The surface this binder covers runs across several strands of its target, with a loop rich in proline and leucine on one side and the last helix on the other. Hydrophobic patches lie among acidic side chains. The target is a PemK/MazF family toxin of a type II toxin-antitoxin system from Betaproteobacteria, and the binder is a nanobody.

Target sequence: MSRTWPTPAVGDIVWCRFPELPDLQPGPKPRPALVIGVETRSDGVNVPVAYGTSQRVDQLLAGEFSITRNFHAQAFLLAGLAEDTKFNLGEVVELPWQDRYFGVPPRPKHGQTPKLGTLHASVYQAAAAAHD

Starting nanobody: QVQLQESGGGLVQAGGSLRLSCAVSGITFSTYNMYWYRQAPGKQRELVAIIQRSGGTYYADSAKGRFTISRDNTKNTVYLQMDNLKPEDTAVYYCNAFNLRGRYWGQGTQVTVSS

Here is the predicted structure of the unmutated complex.
Amino acid sequence: MSRTWPTPAVGDIVWCRFPELPDLQPGPKPRPALVIGVETRSDGVNVPVAYGTSQRVDQLLAGEFSITRNFHAQAFLLAGLAEDTKFNLGEVVELPWQDRYFGVPPRPKHGQTPKLGTLHASVYQAAAAAHD
Amino acid sequence: QVQLQESGGGLVQAGGSLRLSCAVSGITFSTYNMYWYRQAPGKQRELVAIIQRSGGTYYADSAKGRFTISRDNTKNTVYLQMDNLKPEDTAVYYCNAFNLRGRYWGQGTQVTVSS
Repeated sequence: MSRTWPTPAVGDIVWCRFPELPDLQPGPKPRPALVIGVETRSDGVNVPVAYGTSQRVDQLLAGEFSITRNFHAQAFLLAGLAEDTKFNLGEVVELPWQDRYFGVPPRPKHGQTPKLGTLHASVYQAAAAAHD
Repeated sequence: QVQLQESGGGLVQAGGSLRLSCAVSGITFSTYNMYWYRQAPGKQRELVAIIQRSGGTYYADSAKGRFTISRDNTKNTVYLQMDNLKPEDTAVYYCNAFNLRGRYWGQGTQVTVSS
């Protein structure tokens, strides 16, 4: 039986077993992912999520934006991040909102849910620019 | 003004191949991740394949090893090559463009695989 969670909101940052190419199976290492949509279906909720990584955070490519503790202190705290992180809006998968793909983070701050935090308004312009 | 136009559907015998195309206008195609979905009669629309703006690809289990998604940013077109088709692949196939600005759907193209 798959566990379900309270429906997330666009802009939430969630703890996600993000798939590795080319399979849509759960990835082996959970990571932060950015919720960029919520699709309600008759068989449940599906969530498009963007890939997050702590690697090469200072080397932003097209489609990427970062949240770092030194330059985005409020955003870093509100996002619930443990490390400087970048998100890739060019790497998006749509996943069922279930415990197969999403789990409670190691130090949960939002109860027993996959939620790490949410985007702070201070980074909205960077996210929009990365999209363009 | 955004348009997604699928083509290449039709009737094919089991074991055969089809190549679907989706021509896109009215958006900056290179910034969008592109998706193929399908919907069989009486079933929910399901994801078949993803091609990211960066070129990375993902496949549903039902498509792995048989279907190949690709894109040509110079032609604003995404493709789905479907090989070794089975009657279970019979569906309307939709292309979809998605990013922060929005989600856009095509009108679909029918694929019918006869046994």

The structures are computed, not measured, so take every effect on binding as a prediction. Numbering runs sequentially along each chain, not by an antibody scheme. Each mutant is made from, and compared with, the best design so far, called the parent.

Does Arg53Tyr+Phe98Val give the nanobody better affinity than the starting design has?

Result: No, far poorer predicted affinity. In the parent, Arg53 of CDR2 touches target Gly90 and hydrogen-bonds to the backbone of target His131, while Phe98 of CDR3 covers target Ile36, Pro48 and Val92. The mutant cannot be placed reliably on the target, and either replacement could be responsible.

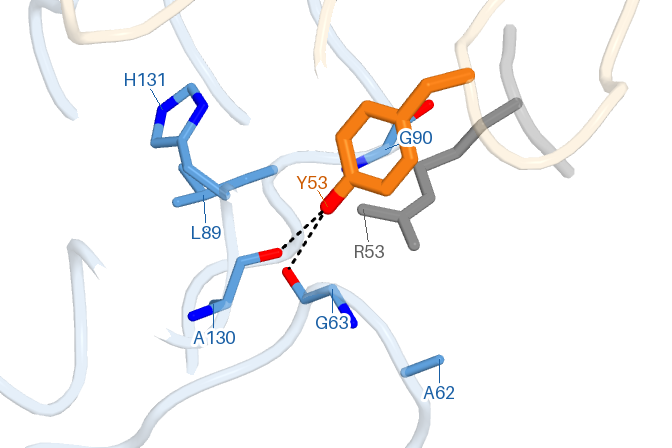
Arg53Tyr, with the old side chain gray, the new one orange, and target residues including Gly90 and His131 blue. Each close-up shows one of several predicted models, with close polar atoms joined by dashes; some don't hold up in repeat predictions, and the text doesn't count them.

Gain, loss or no change from Tyr35Ile+Asn99Tyr?

Result: A predicted loss. The parent's Tyr35, in CDR1, only grazes target Val92, whereas its Asn99, in CDR3, rests against target His131 and hydrogen-bonds to it. Disturbing that bond may be costly, but the mutant has no trustworthy bound structure to confirm it.

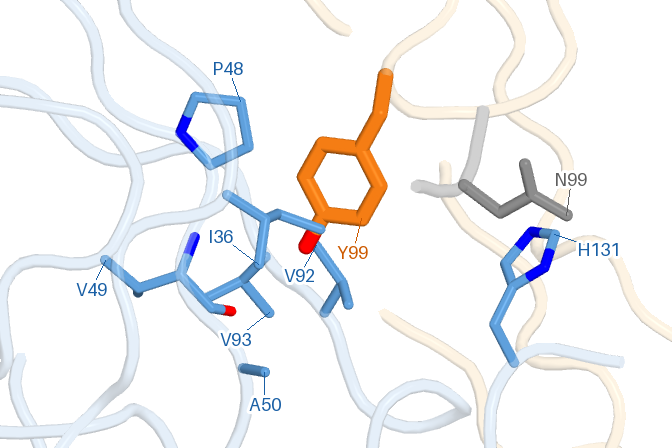
Asn99Tyr, overlaid on the parent's pose, with target Ile36, Pro48, Val92 and His131.

Would Tyr58Trp+Leu100Trp make the binder better?

Result: Probably not; it looks far worse in the prediction. Tyr58 of CDR2 nestles among target Pro19, Leu21, Leu24, Glu91 and Val93, and Leu100 of CDR3 meets target Ile36, Leu89 and His131. Tryptophan may be too bulky at either site, although no dependable complex emerges to show which.

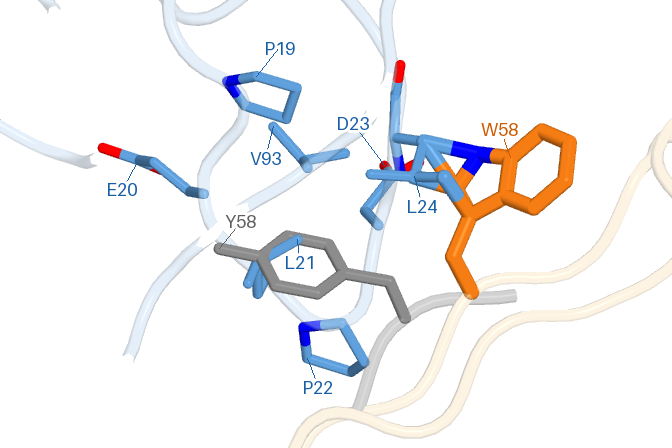
Tyr58Trp beside the target loop from Pro19 to Leu24 and target Val93.

Is a colleague right to think that Asn33Asp+Gln52Ala binds more poorly than the parent?

Result: Yes, the prediction agrees. Asn33 of CDR1 and Gln52 of CDR2 hydrogen-bond to the target backbone at Leu89 and Val92, respectively. Alanine's side chain cannot form such a bond, and aspartate brings negative charge toward an acidic surface. Either might matter, but the mutant's placement is uncertain.

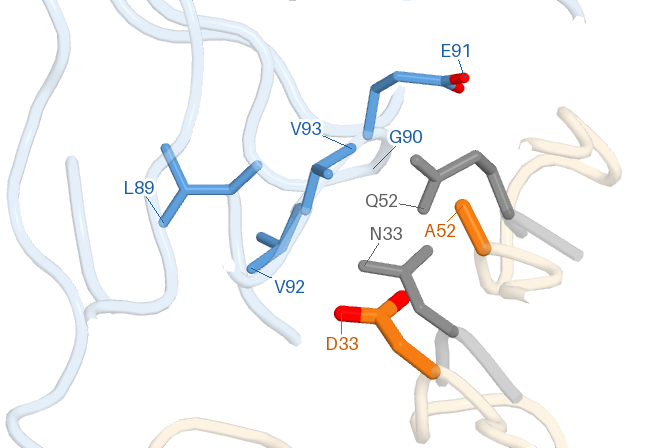
Asn33Asp+Gln52Ala along the target stretch from Leu89 to Val93.

Does Phe98Leu improve on the parent's affinity?

Result: Yes, better predicted affinity, and this mutant becomes the parent. Leucine keeps the contacts with target Ile36 and Pro48 and lets go of Val92. Nearby, binder Leu100 gains contact with target Ala127 while losing its backbone hydrogen bond to target His131. A smaller, still hydrophobic side chain may let CDR3 settle more comfortably.

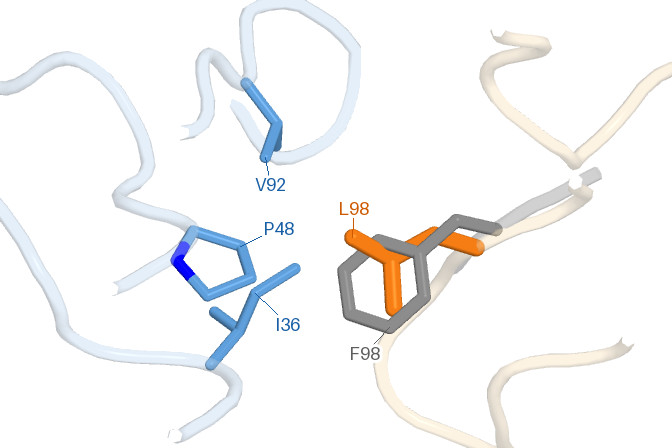
Phe98Leu with target Ile36, Pro48 and Val92.

Does Arg101Asn bring a gain, a loss or no change?

Result: Essentially no predicted change, so the parent stays. Arg101 of CDR3 lies against target His131 and forms a salt bridge with Asp132, whereas asparagine merely brushes His131. The bridge seems to contribute little overall, as is common where water competes for the charges.

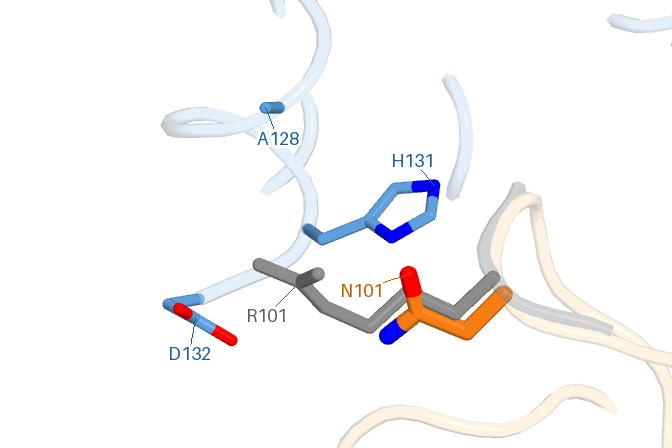
Arg101Asn with target Ala128, His131 and Asp132.

Would the binder be better with Ile50Phe?

Result: Probably not; predicted binding is much worse. Ile50 of CDR2 sits against target Val93, and with phenylalanine there the nanobody finds no convincing position. Both side chains are hydrophobic, so size or shape is the likely difficulty.

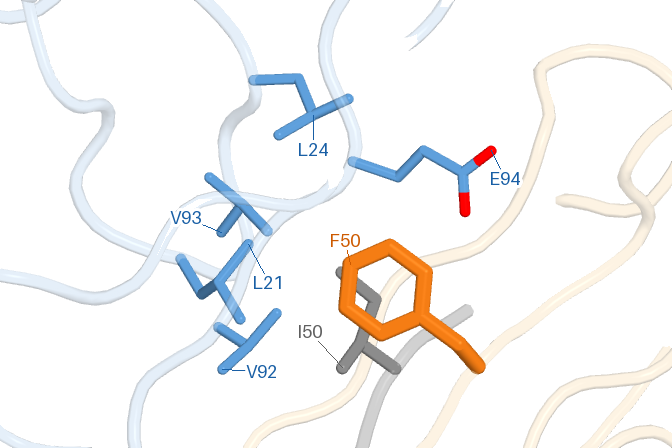
Ile50Phe with target Leu21, Leu24 and Val93.

Suppose a colleague expects Tyr58Leu to weaken binding. Do you agree?

Result: The prediction does, by a wide margin. Besides its broad packing between target loop and strand, binder Tyr58 hydrogen-bonds to target Glu91 and the backbone of Pro19. Leucine has neither ring nor hydroxyl, and the mutant yields no reliable complex. Hydrophobic character alone appears insufficient here.

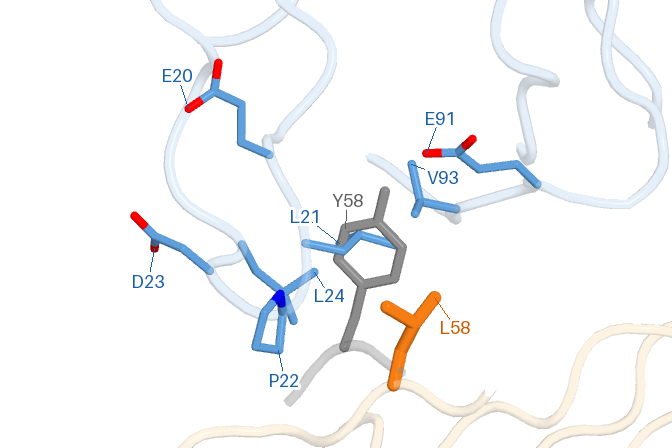
Tyr58Leu with target Leu21, Pro22, Leu24, Glu91 and Val93.

Does Leu98Tyr give better affinity than the parent has?

Result: No, poorer predicted affinity. Tyrosine still touches target Ile36 and Pro48 and even adds a hydrogen bond to the Ile36 backbone, so the contacts alone do not explain the loss. Since leucine also outperforms phenylalanine, an aromatic ring may fit this patch less well.

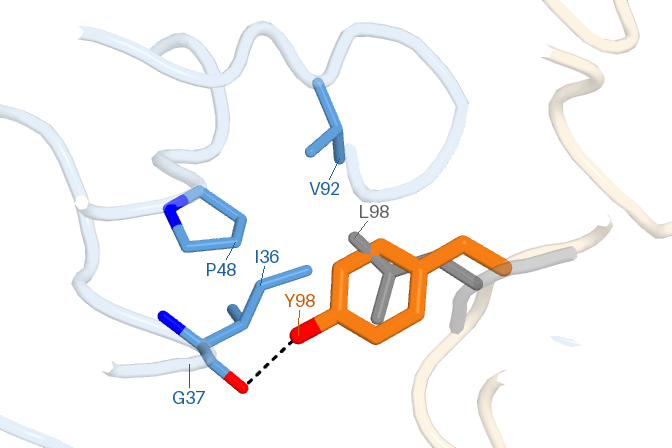
Leu98Tyr with target Ile36, Gly37, Pro48 and Val92.

Gain, loss or no change from Leu98Arg+Leu100Tyr?

Result: A large predicted loss. Both CDR3 leucines touch target Ile36 in the parent, and the mutant has no credible bound arrangement. A charge on a hydrophobic patch could be at fault, as could a larger ring beside the target helix; this mutant cannot separate them.

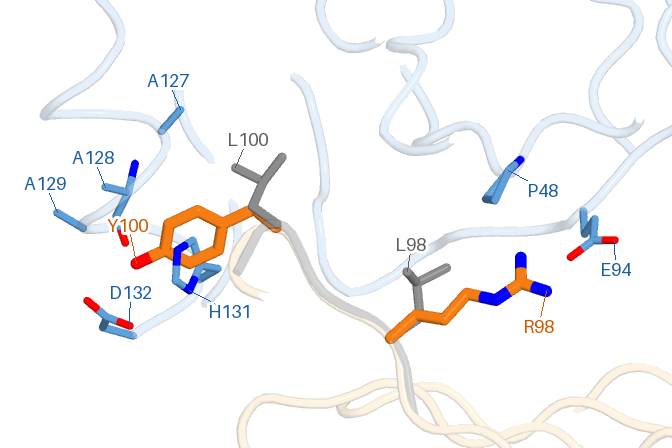
Leu98Arg+Leu100Tyr, overlaid on the parent's pose, with target Pro48, Glu94, Ala127 and His131.

Would Asn33Tyr+Tyr58Asn improve the binder?

Result: Probably not; the computed outcome is far worse. Binder Tyr33 keeps the hydrogen bond to the target's Leu89 backbone and reaches Val92 and His131, but binder Asn58 only skims target Val92. Binder Leu47 and Ile50 also lose their hold on target Leu24 and Val93. New hydrogen bonds elsewhere do not compensate. Given Tyr58Leu, the missing Tyr58 is the likelier cause, though it is not isolated here.

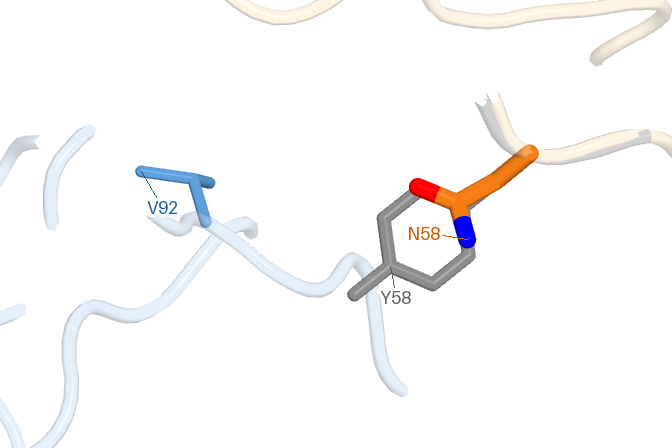
Tyr58Asn near target Val92, with the parent overlaid on the mutant's pose.

Is it true, as a colleague suspects, that Leu100Gln binds more poorly than the parent?

Result: No, predicted binding is comparable, and the parent stays. Glutamine gives up packing against target Ile36, Leu89 and Ala127, keeps His131, and hydrogen-bonds to the Ala127 backbone. The polar contact may offset the lost hydrophobic ones.

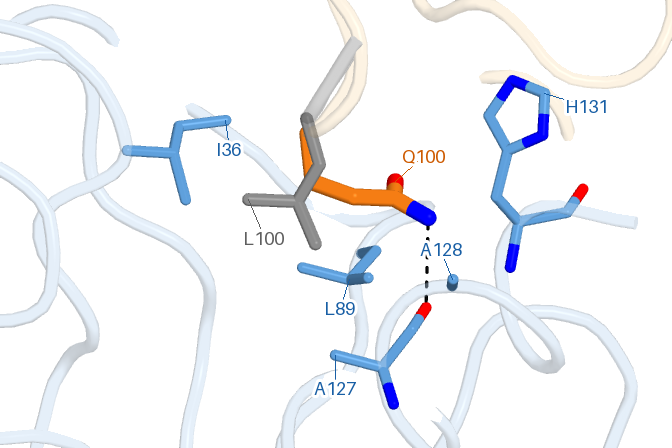
Leu100Gln with target Ile36, Leu89, Ala127 and His131.

Does Tyr35Pro raise affinity above the parent's?

Result: Yes, predicted affinity is better, and this is the new parent. In the outgoing parent, Tyr35 hydrogen-bonds to the backbone of target Val92; proline makes no consistent target contact. Binder Lys64 gains packing against target Asp23, while binder Gln52 loses packing against Val92. These shifts offer no clear explanation for the gain.

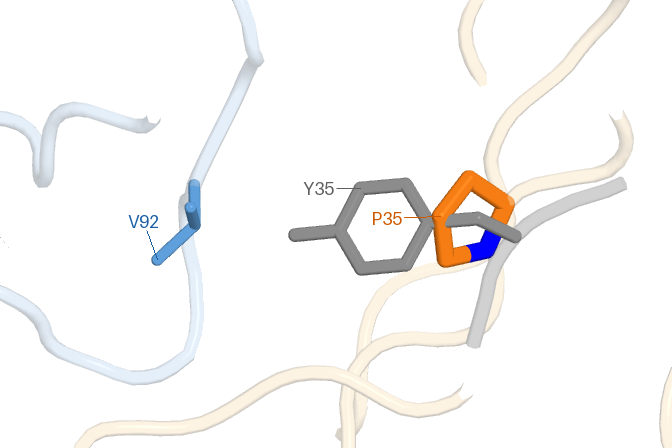
Tyr35Pro with target Val92.

Is Pro35Phe+Thr57Ile a gain, a loss or no change?

Result: A predicted gain, and both replacements are carried forward. Phe35 lightly touches target Val92, where proline has no steady contact. Ile57 of CDR2, like the threonine before it, just grazes target Leu21 and Pro22. Extra hydrophobic surface might help, but the contacts reveal little, and neither replacement can take sole credit.

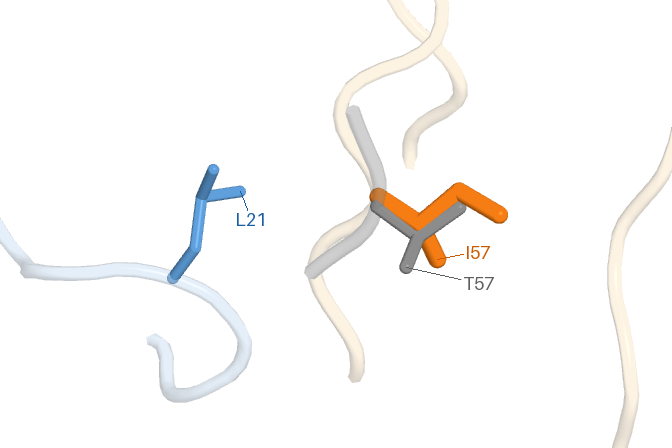
Thr57Ile with target Leu21.

Would Gln52Phe make a better binder?

Result: Probably not; it is predicted to be far worse. Binder Gln52 lies over target Gly90 and Glu91 and hydrogen-bonds to the Val92 backbone. A phenyl ring cannot make that bond and may crowd the strand, though this is an inference, since the mutant adopts no well-defined position.

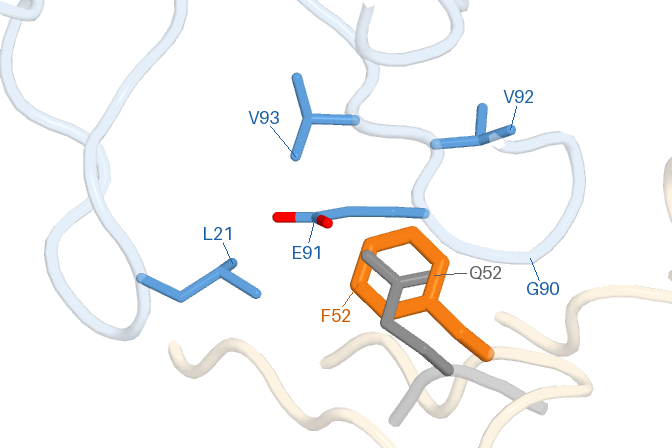
Gln52Phe with target Gly90, Glu91, Val92 and Val93.

A colleague thinks Arg53Glu+Leu100Trp binds more poorly than the parent. What is your opinion?

Result: The prediction sides with the colleague, and the loss is large. The parent's Arg53 touches target Gly90, and its Leu100 meets target Ile36, Ala127 and His131. No reliable complex is found for the mutant. Glutamate may be repelled by the acidic surface, or tryptophan may crowd the helix, but neither is tested alone.

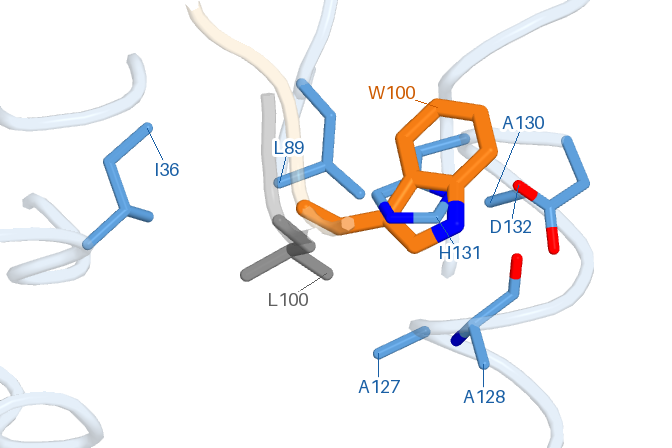
Leu100Trp, overlaid on the parent's pose, with target Ile36, Leu89, Ala127 and His131.

The best design overall carries Tyr35Phe+Thr57Ile+Phe98Leu relative to the start. It is predicted to bind far better than the starting nanobody, and its interface is modelled with confidence.

Final sequence: QVQLQESGGGLVQAGGSLRLSCAVSGITFSTYNMFWYRQAPGKQRELVAIIQRSGGIYYADSAKGRFTISRDNTKNTVYLQMDNLKPEDTAVYYCNALNLRGRYWGQGTQVTVSS

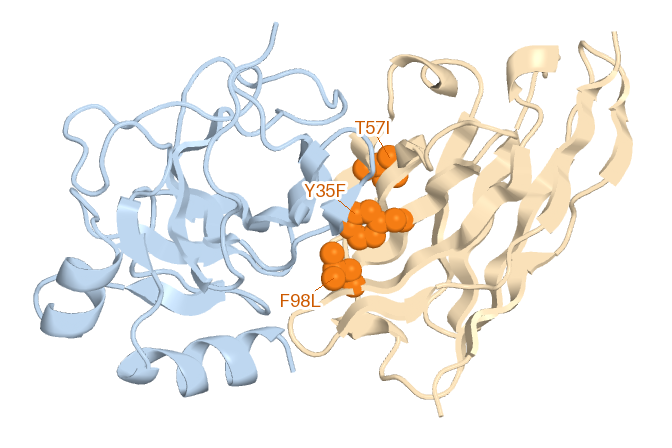
The whole final complex, with the target pale blue, the binder pale orange, and the side chains that differ from the start as orange spheres.

What, then, does this target want from a binder? In CDR2, the predictions favor tyrosine at 58, packing between the target's Pro19 to Leu24 loop and Val93 while hydrogen-bonding to Glu91. They favor isoleucine at 50 against target Val93, and glutamine at 52 to bond with the target backbone. In CDR3, they prefer leucine at 98 to either aromatic tried over target Ile36 and Pro48. Position 100 accepts leucine or glutamine beside the helix, and 101 can do without its salt bridge. Position 35 does not need its hydrogen bond, and phenylalanine there is favored together with isoleucine at 57.

Around this core, binder Asn33 bonds to the backbone of target Leu89, and framework Lys64 and Arg103 pair with acidic target residues, though none of these is tested alone. The predictions argue against phenylalanine at 50 or 52, tyrosine at 98, and giving up Tyr58. With less certainty, because these replacements appear only in pairs, they also discourage large aromatics at 100, valine or arginine at 98, and replacing Asn33, Arg53 or Asn99.